# Reading the interface of a minibinder on a bacterial dehydrogenase domain

The surface covered by the binder combined strands, an exposed helix and neighbouring loops, with both hydrophobic and charged side chains. It belonged to a bacterial protein containing a glutamate/phenylalanine/leucine/valine/L-tryptophan dehydrogenase dimerisation domain. All structures and binding effects described here were model predictions, not experimental findings.

Target sequence: MDLTIAELGDDLGPSKIVFLRQPTAGLEAFVVVDNVACGPAIGGIRMAPDVTVNEVIRLARAMTLKNAAAGLPHGGGKAGIVGDPSLPSAQKEMLVRAFAQSIRDTHNRPVCAFWRK

Starting binder, 92 residues: GISLDFDDDDDDDDDDEITEELMEAVDRLIASGDPESFLTPENESIFRRFLEKFMSPEIRKIVKRMDDKQLLKKFRKFAERVLKMHRARLRQ

This is the structural model for those sequences.
Amino acid sequence: MDLTIAELGDDLGPSKIVFLRQPTAGLEAFVVVDNVACGPAIGGIRMAPDVTVNEVIRLARAMTLKNAAAGLPHGGGKAGIVGDPSLPSAQKEMLVRAFAQSIRDTHNRPVCAFWRK
Amino acid sequence: GISLDFDDDDDDDDDDEITEELMEAVDRLIASGDPESFLTPENESIFRRFLEKFMSPEIRKIVKRMDDKQLLKKFRKFAERVLKMHRARLRQ
């Protein structure tokens, strides 16, 4: 797959795209920071077995527009975790913990916050 | 703070249709650079539907009670913010 930054974004963003893996936990994830001009990137975490970086980019942009429309001092961001959301809660929690650890490992440059509304 | 709770499909409930309509209007705003050309009844309708679909239940109640002047004010601020985000990217 040939990827260039120009093909993944436009004049608003994204400003950062992070690919995350943790094989021991079976973690595959994407983090997108779309726009931070009006504050830190804010968005949710999507889990789906077929989530792609392009989908996460689109969802991050939706969060940019949502936060702008609400007048909030936040930009947009989104995370995607490759996984089955129908998994038992214990297994989903393992993936979420691995994801949180991976984010903390890149923590030296925090650019976003993710939470459930 | 950051929450990692995954029980909320509402955060991921992305209706591509209204979001795509809004993005098309935003693209035209950026190309024109003129917030007044963005402030049309058609784009305002798109903006209202976006607010009503994607905001919290509390904000949706407020949006439903907005008169035309209140909605236009919020819509204008949105357009100005989009152009601010665009200008910040250009300076990089």
């Amino acid at each position: 797959m040939d990827l260039t930054i120009a093909e993944l974004g436009d004049d608003l963003g994204p400003s950062k795209i992070v690919f995350l893996r943790q094989p021991t936990a079976g973690l595959e994830a994407f983090v997108v920071v779309d726009n931070v001009a009006c504050g830190p990137a804010i968005g949710g975490i999507r889990m789906a077995p077929d989530v792609t970086v392009n989908e996460v980019i689109r969802l991050a942009r939706a969060m940019t527009l949502k936060n702008a429309a609400a007048g909030l001092p936040h930009g947009g961001g989104k995370a995607g975790i490759v996984g089955d959301p129908s998994l038992p809660s214990a297994q989903k929690e393992m993936l979420v913990r691995a994801f949180a650890q991976s984010i903390r490992d890149t923590h030296n440059r925090p650019v976003c916050a993710f939470w459930r509304k | 703070g950051i929450s990692l709770d995954f029980d909320d499909d509402d955060d991921d409930d992305d209706d591509d249709e209204i979001t795509e309509e809004l993005m098309e209007a935003v693209d035209r705003l950026i190309a024109s650079g003129d917030p007044e050309s963005f402030l049309t009844p058609e784009n305002e309708s798109i903006f209202r539907r976006f607010l009503e679909k994607f905001m919290s239940p509390e904000i949706r109640k407020i949006v439903k009670r907005m008169d035309d002047k209140q909605l236009l004010k919020k819509f204008r601020k949105f357009a100005e913010r989009v152009l601010k985000m665009h200008r910040a990217r250009l300076r990089q």

Each design was built from, and compared with, the baseline, meaning the best design up to that point. All substitutions were made in the binder.

## Design 1: glutamate, lysine and tyrosine in place of Ile30, Met85 and Arg89

Ile30 had rested against target Leu12, Met85 against target Asn35, Ala37 and Thr64, and Arg89 along the target's Asp11–Gly13 loop. With these substitutions, predicted binding came out far weaker than for the starting design.

The binder shifted, the lysine only grazed the target, and the tyrosine found no lasting partner. The glutamate sat near target Asp10, where repulsion may have added to the cost. The starting design remained the baseline.

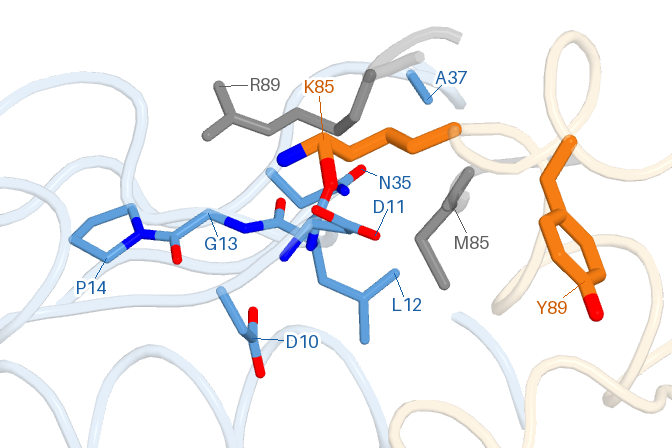
Lysine and tyrosine in place of Met85 and Arg89 near target Asp11, Leu12 and Asn35, with old side chains gray, new ones orange and target residues blue. Each close-up shows one of several predicted models, with close polar atoms joined by dashes; a bond that most other predictions lack is treated as absent in the text.

## Design 2: asparagine, glutamate and isoleucine in place of Phe47, Arg81 and Lys84

Phe47 had touched target Ala69. Arg81 and Lys84 had met target Cys38, with the arginine also hydrogen-bonding to the backbone of target Leu72 and His74. Together, the changes sharply decreased predicted affinity.

The binder could not be placed reliably, so no new contacts could explain the loss. The baseline stood.

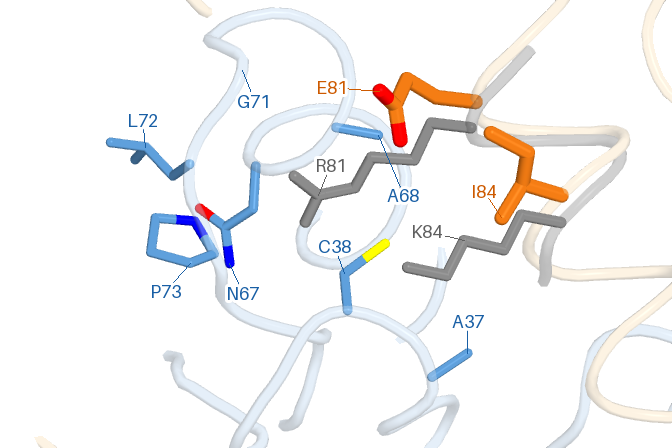
Glutamate and isoleucine in place of Arg81 and Lys84, near target Cys38, Ala68 and Leu72.

## Design 3: tyrosine, leucine and tyrosine in place of Phe54, Phe78 and His86

Phe54 had contacted target Lys66, Phe78 had covered target Leu65, Ala68 and Ala69, and His86 had touched target Asp11. According to the model, this combination likely diminished binding.

The leucine no longer reached target Leu65, and position 54 lost its backbone hydrogen bond to target Lys66. Looser coverage of the target helix was a plausible cause, and the design was dropped.

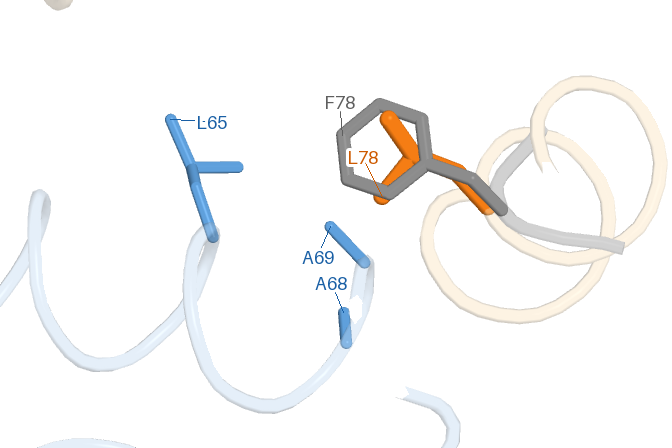
Leucine in place of Phe78, facing target Leu65, Ala68 and Ala69.

## Design 4: glutamate, glutamate and tyrosine in place of Asp10, Arg81 and Arg89

Binder Asp10 had lacked a stable partner, while Arg81 and Arg89 had each engaged a target loop. The resulting binder was predicted to grip about as firmly as the baseline.

Glu81 lost the arginine's hydrogen bonds, but the binder repositioned and Tyr89 lay along target Asp11, Leu12, Gly13 and Ser15. Those contacts may have compensated. Neither arginine appeared indispensable, although the baseline was retained.

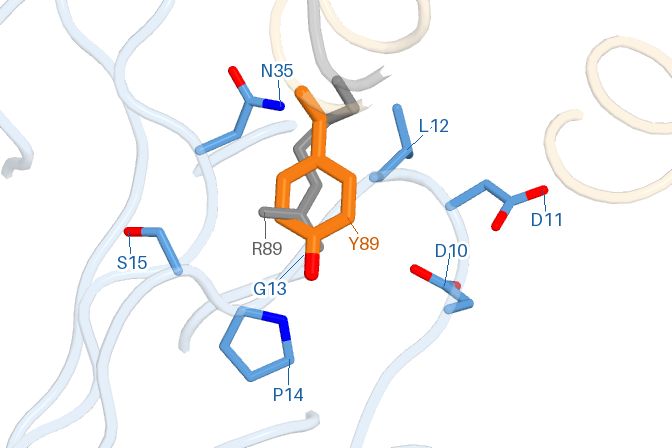
Tyrosine in place of Arg89, beside target Asp11, Leu12, Gly13 and Ser15.

## Design 5: asparagine, isoleucine and glutamine in place of Gly1, Ser3 and His86

Gly1 had made no persistent contact, Ser3 had paired with the backbone of target Phe114, and His86 had touched target Asp11. This variant was predicted to bind more avidly than the baseline.

The binder settled differently, with Asn1 and Ile3 forming backbone hydrogen bonds to the target's Ala41–Gly43 strand. Ile3 also covered target Pro40, Ile42 and Phe114, and Gln86 hydrogen-bonded to target Asp11. Branched isoleucine suits a strand, so better pairing and burial probably helped, though no substitution was isolated. This design became the baseline.

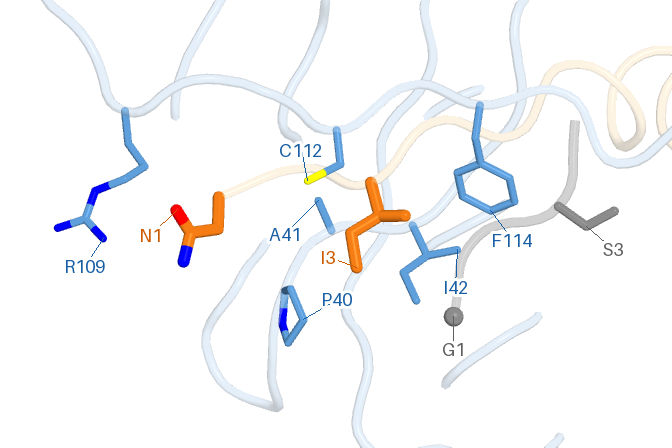
Isoleucine and asparagine in place of Ser3 and Gly1 near target Pro40, Ala41, Ile42 and Phe114, with the old binder laid onto the new pose.

## Design 6: phenylalanine, tryptophan and aspartate in place of Ile2, Asp9 and Met23

Ile2 had occupied a hydrophobic patch around target Val31, Val33 and Val111. Asp9 had touched target Arg46, and Met23 target Arg61 and Ala62. With these changes, predicted binding was comparable to the baseline's.

Phe2 kept the same partners, and Trp9 spread onto target Ile45, Met47 and Val96. Asp23 formed a salt bridge with target Arg61 but approached target Asp10, so gains and costs may have cancelled. Nothing was carried forward.

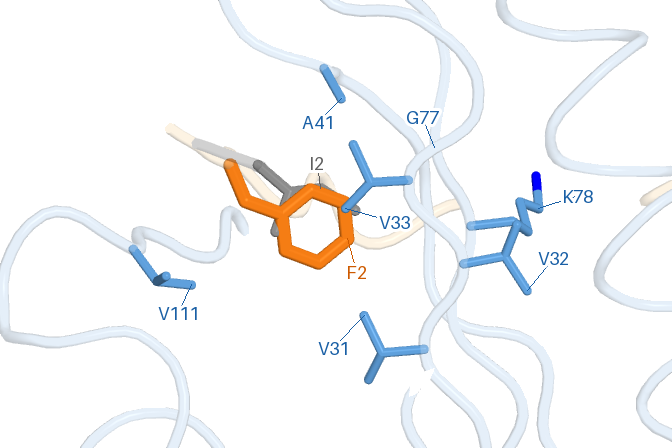
Phenylalanine in place of Ile2, among target Val31, Val33, Ala41 and Val111.

## Design 7: glutamine, leucine and histidine in place of Arg81, Met85 and Gln86

Arg81 had hydrogen-bonded to the target backbone, Met85 had reached target Thr64, and Gln86 had hydrogen-bonded to target Asp11. Computed binding came out far weaker than for the baseline.

All of those interactions disappeared, and the branched leucine met target Asn35 and Cys38. The combined loss along this binder helix probably mattered, and the design was discarded.

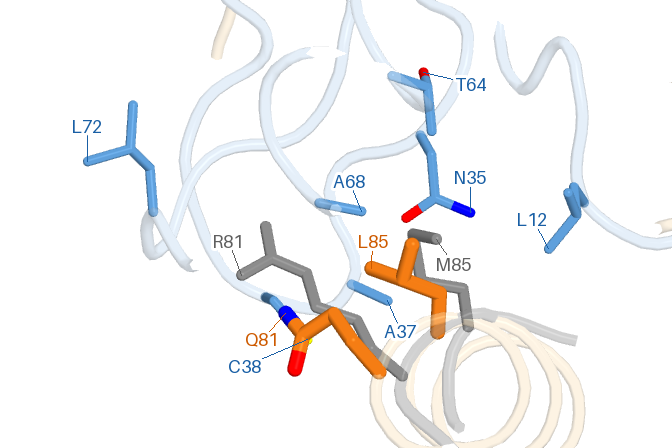
Leucine and glutamine in place of Met85 and Arg81, near target Asn35, Cys38, Thr64 and Ala68.

## Design 8: leucine, glycine and glycine in place of Ile2, Asp5 and Asp12

Ile2 had filled its hydrophobic patch, Asp5 had formed a salt bridge with target Arg116, and binder Asp12 had lacked a regular partner. The changes left predicted affinity essentially unaltered.

Leu2 touched less of the patch. Gly5 lost the salt bridge but hydrogen-bonded to the backbone of target Gly43 and Ile45, suggesting that strand pairing could suffice there. The baseline was kept.

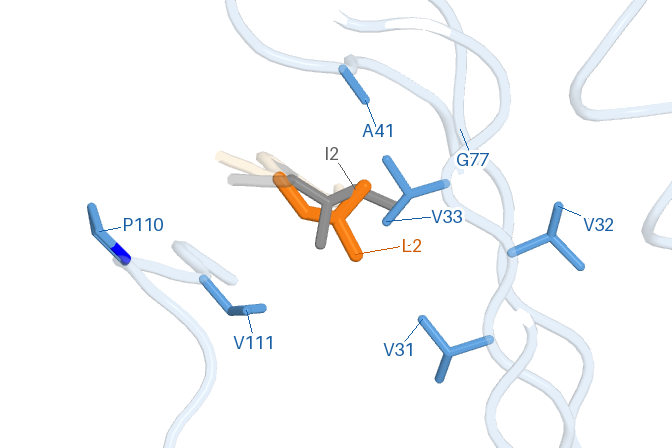
Leucine in place of Ile2, near target Val33, Ala41 and Val111.

## Design 9: tyrosine, asparagine and threonine in place of Phe6, Asp27 and Met85

Phe6 had nestled among target Ile45, Val96, Ala113 and Trp115. Asp27 had sat near the like-charged target Asp10, and Met85 had reached target Thr64. The model suggested that these substitutions diminished binding.

Asn27 removed the charge conflict, but Tyr6 lost target Ala113 and Thr85 fell short of target Thr64. Poorer hydrophobic fit may have outweighed the electrostatic relief. The baseline did not change.

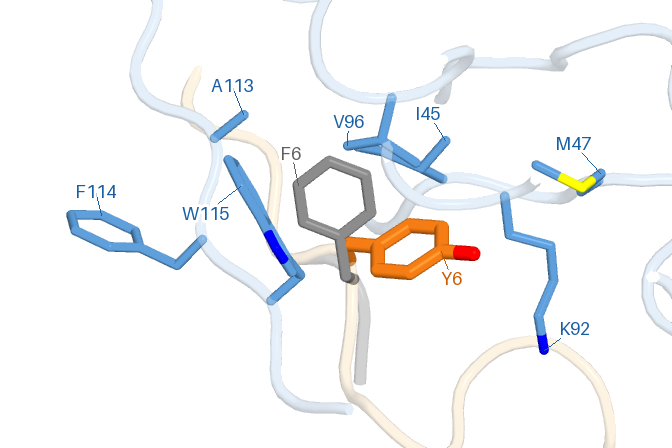
Tyrosine in place of Phe6, among target Ile45, Val96, Ala113 and Trp115.

## Design 10: phenylalanine, tryptophan and histidine in place of Leu22, Phe54 and Met85

Leu22 had leaned on target Leu65, Phe54 on target Lys66, and Met85 on target Asn35, Ala37 and Thr64. This set yielded a binder predicted to grip far less firmly than the baseline.

Trp54 kept its partner, but Phe22 lost regular contact. His85 hydrogen-bonded to target Asn35 while giving up Ala37 and Thr64. The rigid rings perhaps fitted less well than the flexible chains, and none was retained.

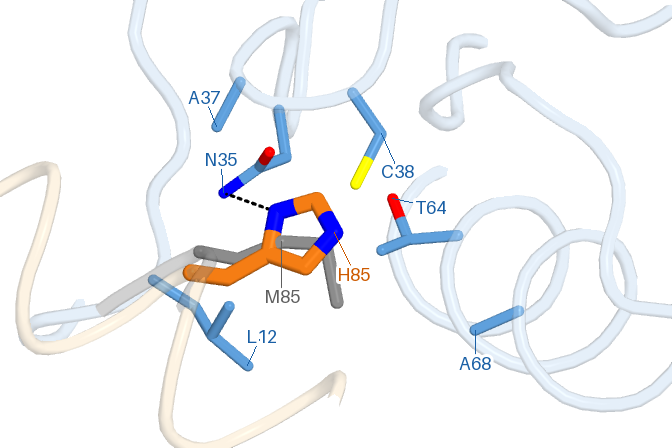
Histidine in place of Met85, near target Leu12, Asn35 and Cys38.

## Design 11: tyrosine, tyrosine and phenylalanine in place of Phe6, Phe78 and Gln86

Phe6 had sat in its hydrophobic site, Phe78 had covered target Leu65, Ala68 and Ala69, and Gln86 had hydrogen-bonded to target Asp11. The variant was expected to bind less avidly than the baseline.

Tyr6 lost target Val96 and Ala113, and Tyr78 traded packing against target Leu65 for a hydrogen bond to its backbone. Phe86 left target Asp11 for Leu12, Arg61 and Thr64. The added hydroxyls may have suited these nonpolar sites poorly. The design was set aside.

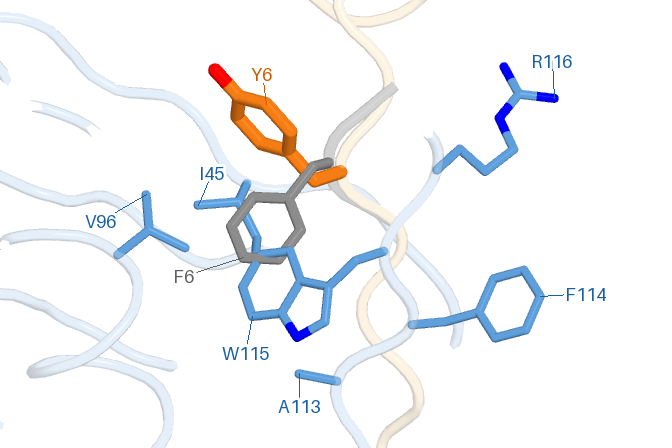
Tyrosine in place of Phe6, near target Ile45, Phe114 and Trp115.

## Design 12: valine, methionine and isoleucine in place of Asp7, Val26 and Leu90

Asp7 had hydrogen-bonded to the backbone of target Arg116, Val26 had touched target Leu65, and Leu90 target Asp11. Once these changes were made, predicted binding was much poorer.

Met26 added contact with target Leu12, but Val7 lost the hydrogen bond, Ile90 only brushed its partner, and binder Asp14 approached target Glu55. These changes did not clearly explain so large a drop. The baseline stood.

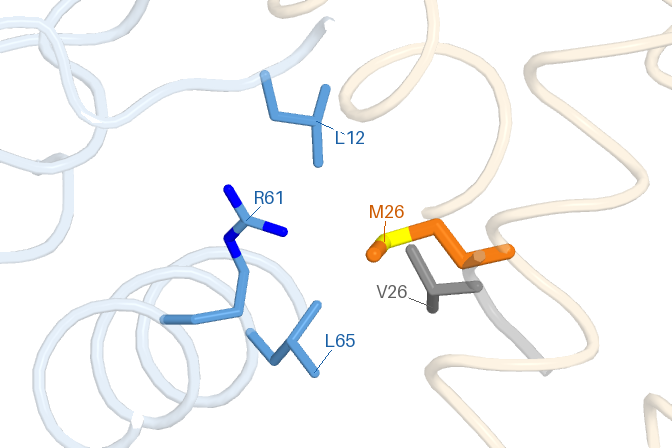
Methionine in place of Val26, near target Leu12, Arg61 and Leu65.

## Design 13: leucine, tyrosine and glutamate in place of Ile2, Asp5 and Asp12

Ile2 had occupied the patch around target Val33, Asp5 had paired with target Arg116, and binder Asp12 had been unengaged. Modelled binding came out about equal to the baseline's.

Leu2 kept target Val33 and Ala41, while Glu12 stayed unengaged. Tyr5 lay across target Ile42, Phe114 and Arg116, with backbone hydrogen bonds like those of glycine in design 8. Position 5 thus seemed tolerant, but the baseline was kept.

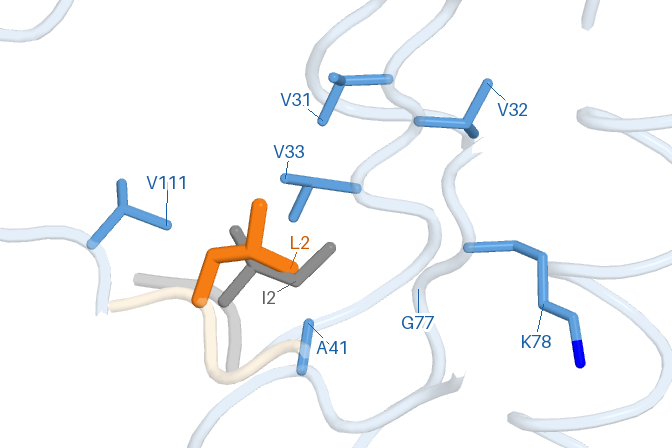
Leucine in place of Ile2, beside target Val33 and Ala41.

## Design 14: tyrosine, phenylalanine and proline in place of Asn1, Ile3 and Arg81

Asn1 and Ile3 had paired with the target strand at Ala41, and Arg81 had hydrogen-bonded to target Leu72 and His74. The substitutions greatly decreased predicted affinity.

Both aromatic residues preserved the pairing, but Pro81 touched only target Cys38, and neighbouring Lys84, Met85 and Gln86 lost interactions. Since glutamate had been tolerated at position 81 in design 4, proline's disruption of the binder helix was a likelier cause than the missing arginine alone. The design was dropped.

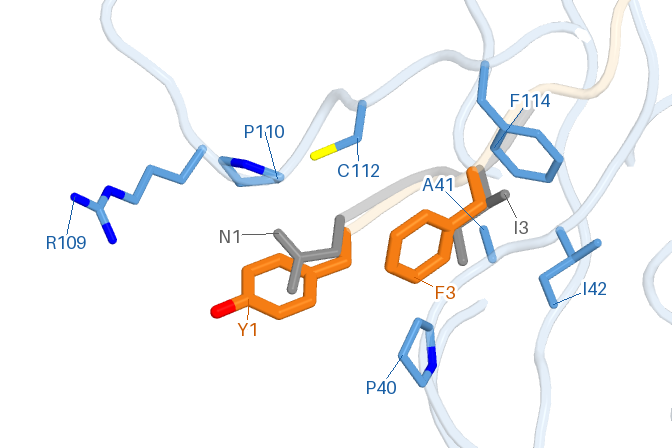
Phenylalanine and tyrosine in place of Ile3 and Asn1, near target Pro40, Ile42, Pro110 and Phe114.

## Design 15: leucine, valine and methionine in place of Asn1, Ile2 and Phe50

Asn1 and Ile2 had hydrogen-bonded to the backbone of target Ala41 and Cys112 respectively, and Phe50 had covered target Leu65, Lys66 and Ala69. By the model's account, these changes likely had little effect on binding.

Met50 retained only target Lys66, but the strand's hydrogen bonds survived and Leu1 added target Pro40, perhaps offsetting the loss. The baseline was unchanged.

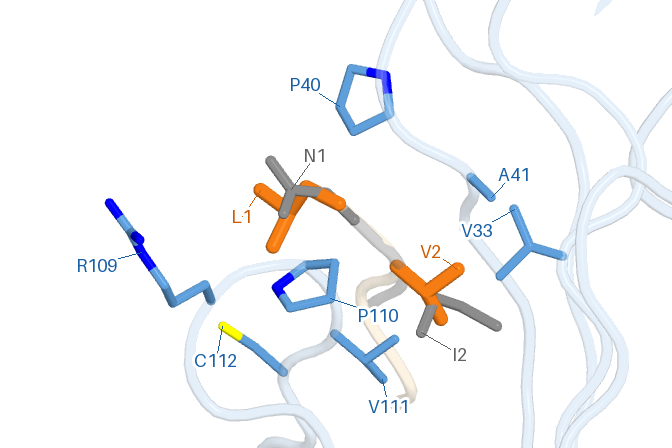
Valine and leucine in place of Ile2 and Asn1, near target Val33, Pro40, Ala41 and Cys112.

## Design 16: phenylalanine, asparagine and tryptophan in place of Leu4, Met23 and Ile30

Leu4 had sat among target Ile45, Ala79 and Phe99. Met23 had touched target Arg61 and Ala62, and Ile30 target Asp10 and Leu12. The resulting binder was predicted to grip much less firmly than the baseline.

Phe4 reached further, to target Val31 and Ile103, but Asn23 lost its old partners, Trp30 kept only target Leu12, and Gln86 lost its hydrogen bond. Crowding by the larger rings was one possible explanation. None of this was kept.

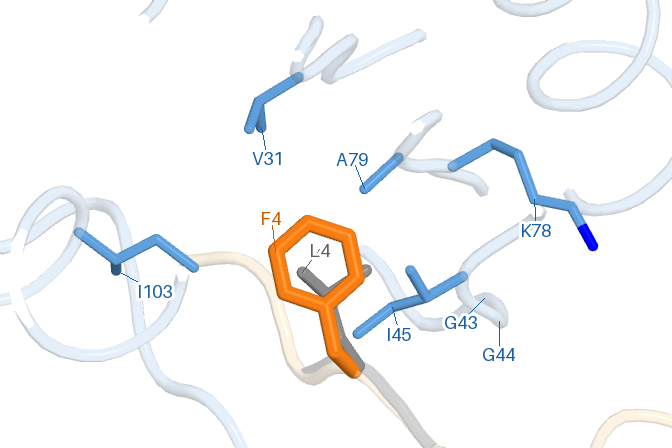
Phenylalanine in place of Leu4, among target Val31, Ile45, Ala79 and Ile103.

## Design 17: glutamate, alanine and asparagine in place of Asp9, Met85 and Gln86

Asp9 had touched target Arg46, Met85 target Asn35, Ala37 and Thr64, and Gln86 target Asp11. This variant was expected to bind far less avidly than the baseline.

Glu9 disengaged, Ala85 scarcely reached the target, and Asn86 moved its hydrogen bond to the backbone of target Leu12. The shortened side chains probably left this patch underfilled. The baseline held.

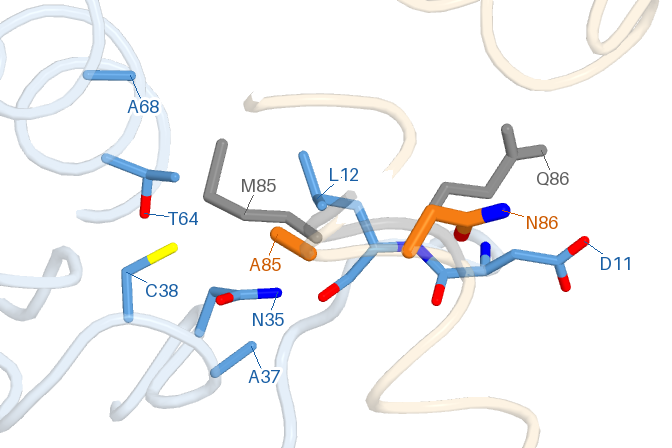
Alanine and asparagine in place of Met85 and Gln86, near target Asp11, Leu12, Asn35 and Ala37.

## Design 18: leucine, leucine and aspartate in place of Ile2, Thr19 and Glu20

Ile2 had occupied its hydrophobic patch, while Thr19 and Glu20 had only skimmed target Ala62 and Arg58 respectively. With these changes, binding was predicted to be better than the baseline's.

Leu19 settled against target Ala62, and Asp20 formed a salt bridge with target Arg58. Leu2 had already appeared in designs 8 and 13 without a gain, so the helix substitutions were the likelier contributors, though they could not be separated. All three were carried forward.

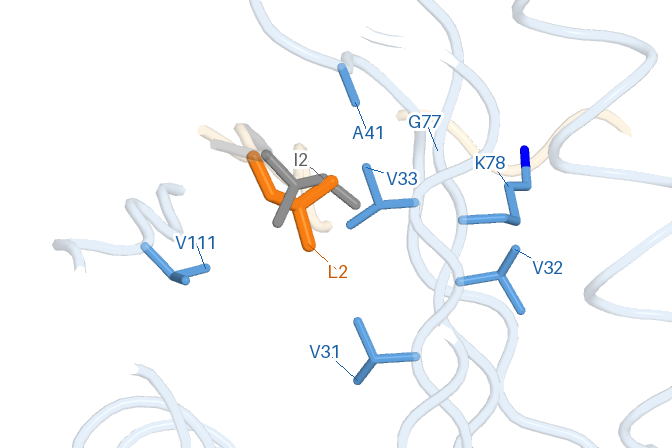
Leucine in place of Ile2, near target Val31, Val33 and Ala41.

## The best design

Design 18 was the best overall, with a confidently modelled interface and predicted binding far stronger than at the start. It combined Asn1, Ile3 and Gln86 from design 5 with Leu2, Leu19 and Asp20.

Final sequence: NLILDFDDDDDDDDDDEILDELMEAVDRLIASGDPESFLTPENESIFRRFLEKFMSPEIRKIVKRMDDKQLLKKFRKFAERVLKMQRARLRQ

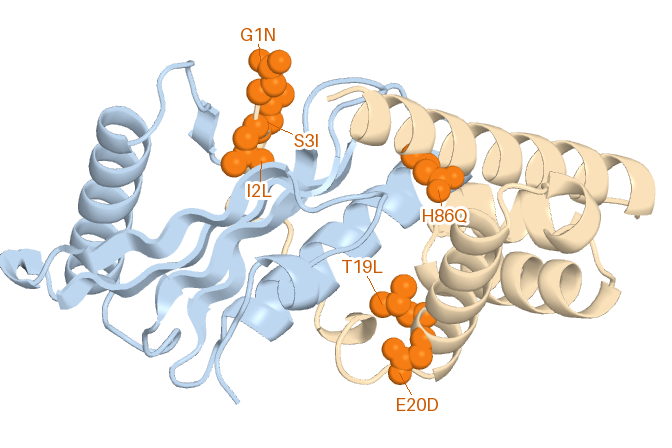
The final complex, with the target pale blue, the binder pale orange and side chains that differ from the start as orange spheres.

## What this target wanted from a binder

Because substitutions came in groups, the preferences at individual positions remained inferences. The predictions favored an N-terminal strand paired with the target backbone at Ala41, Gly43, Cys112 and Phe114, carrying hydrophobic Ile3 and Leu4 and followed by Phe6. Binder position 2 accepted several hydrophobic side chains, and position 5 accepted glycine or tyrosine.

Against the target helix, they favored nonpolar coverage from binder Leu19, Leu22 and Phe78, with acidic Asp20 opposite target Arg58. Near the target loops, they favored long, flexible Met85 and hydrogen-bonding Gln86. Binder Arg81 supplied hydrogen bonds to the target backbone, although one design fared comparably without them.

Every design that replaced binder Met85, Phe78, Phe54 or Ile30, or put tyrosine in place of Phe6, was predicted to bind more weakly. The predictions argued for avoiding those changes, along with proline in the C-terminal helix and added negative charge near target Asp10 without a compensating partner.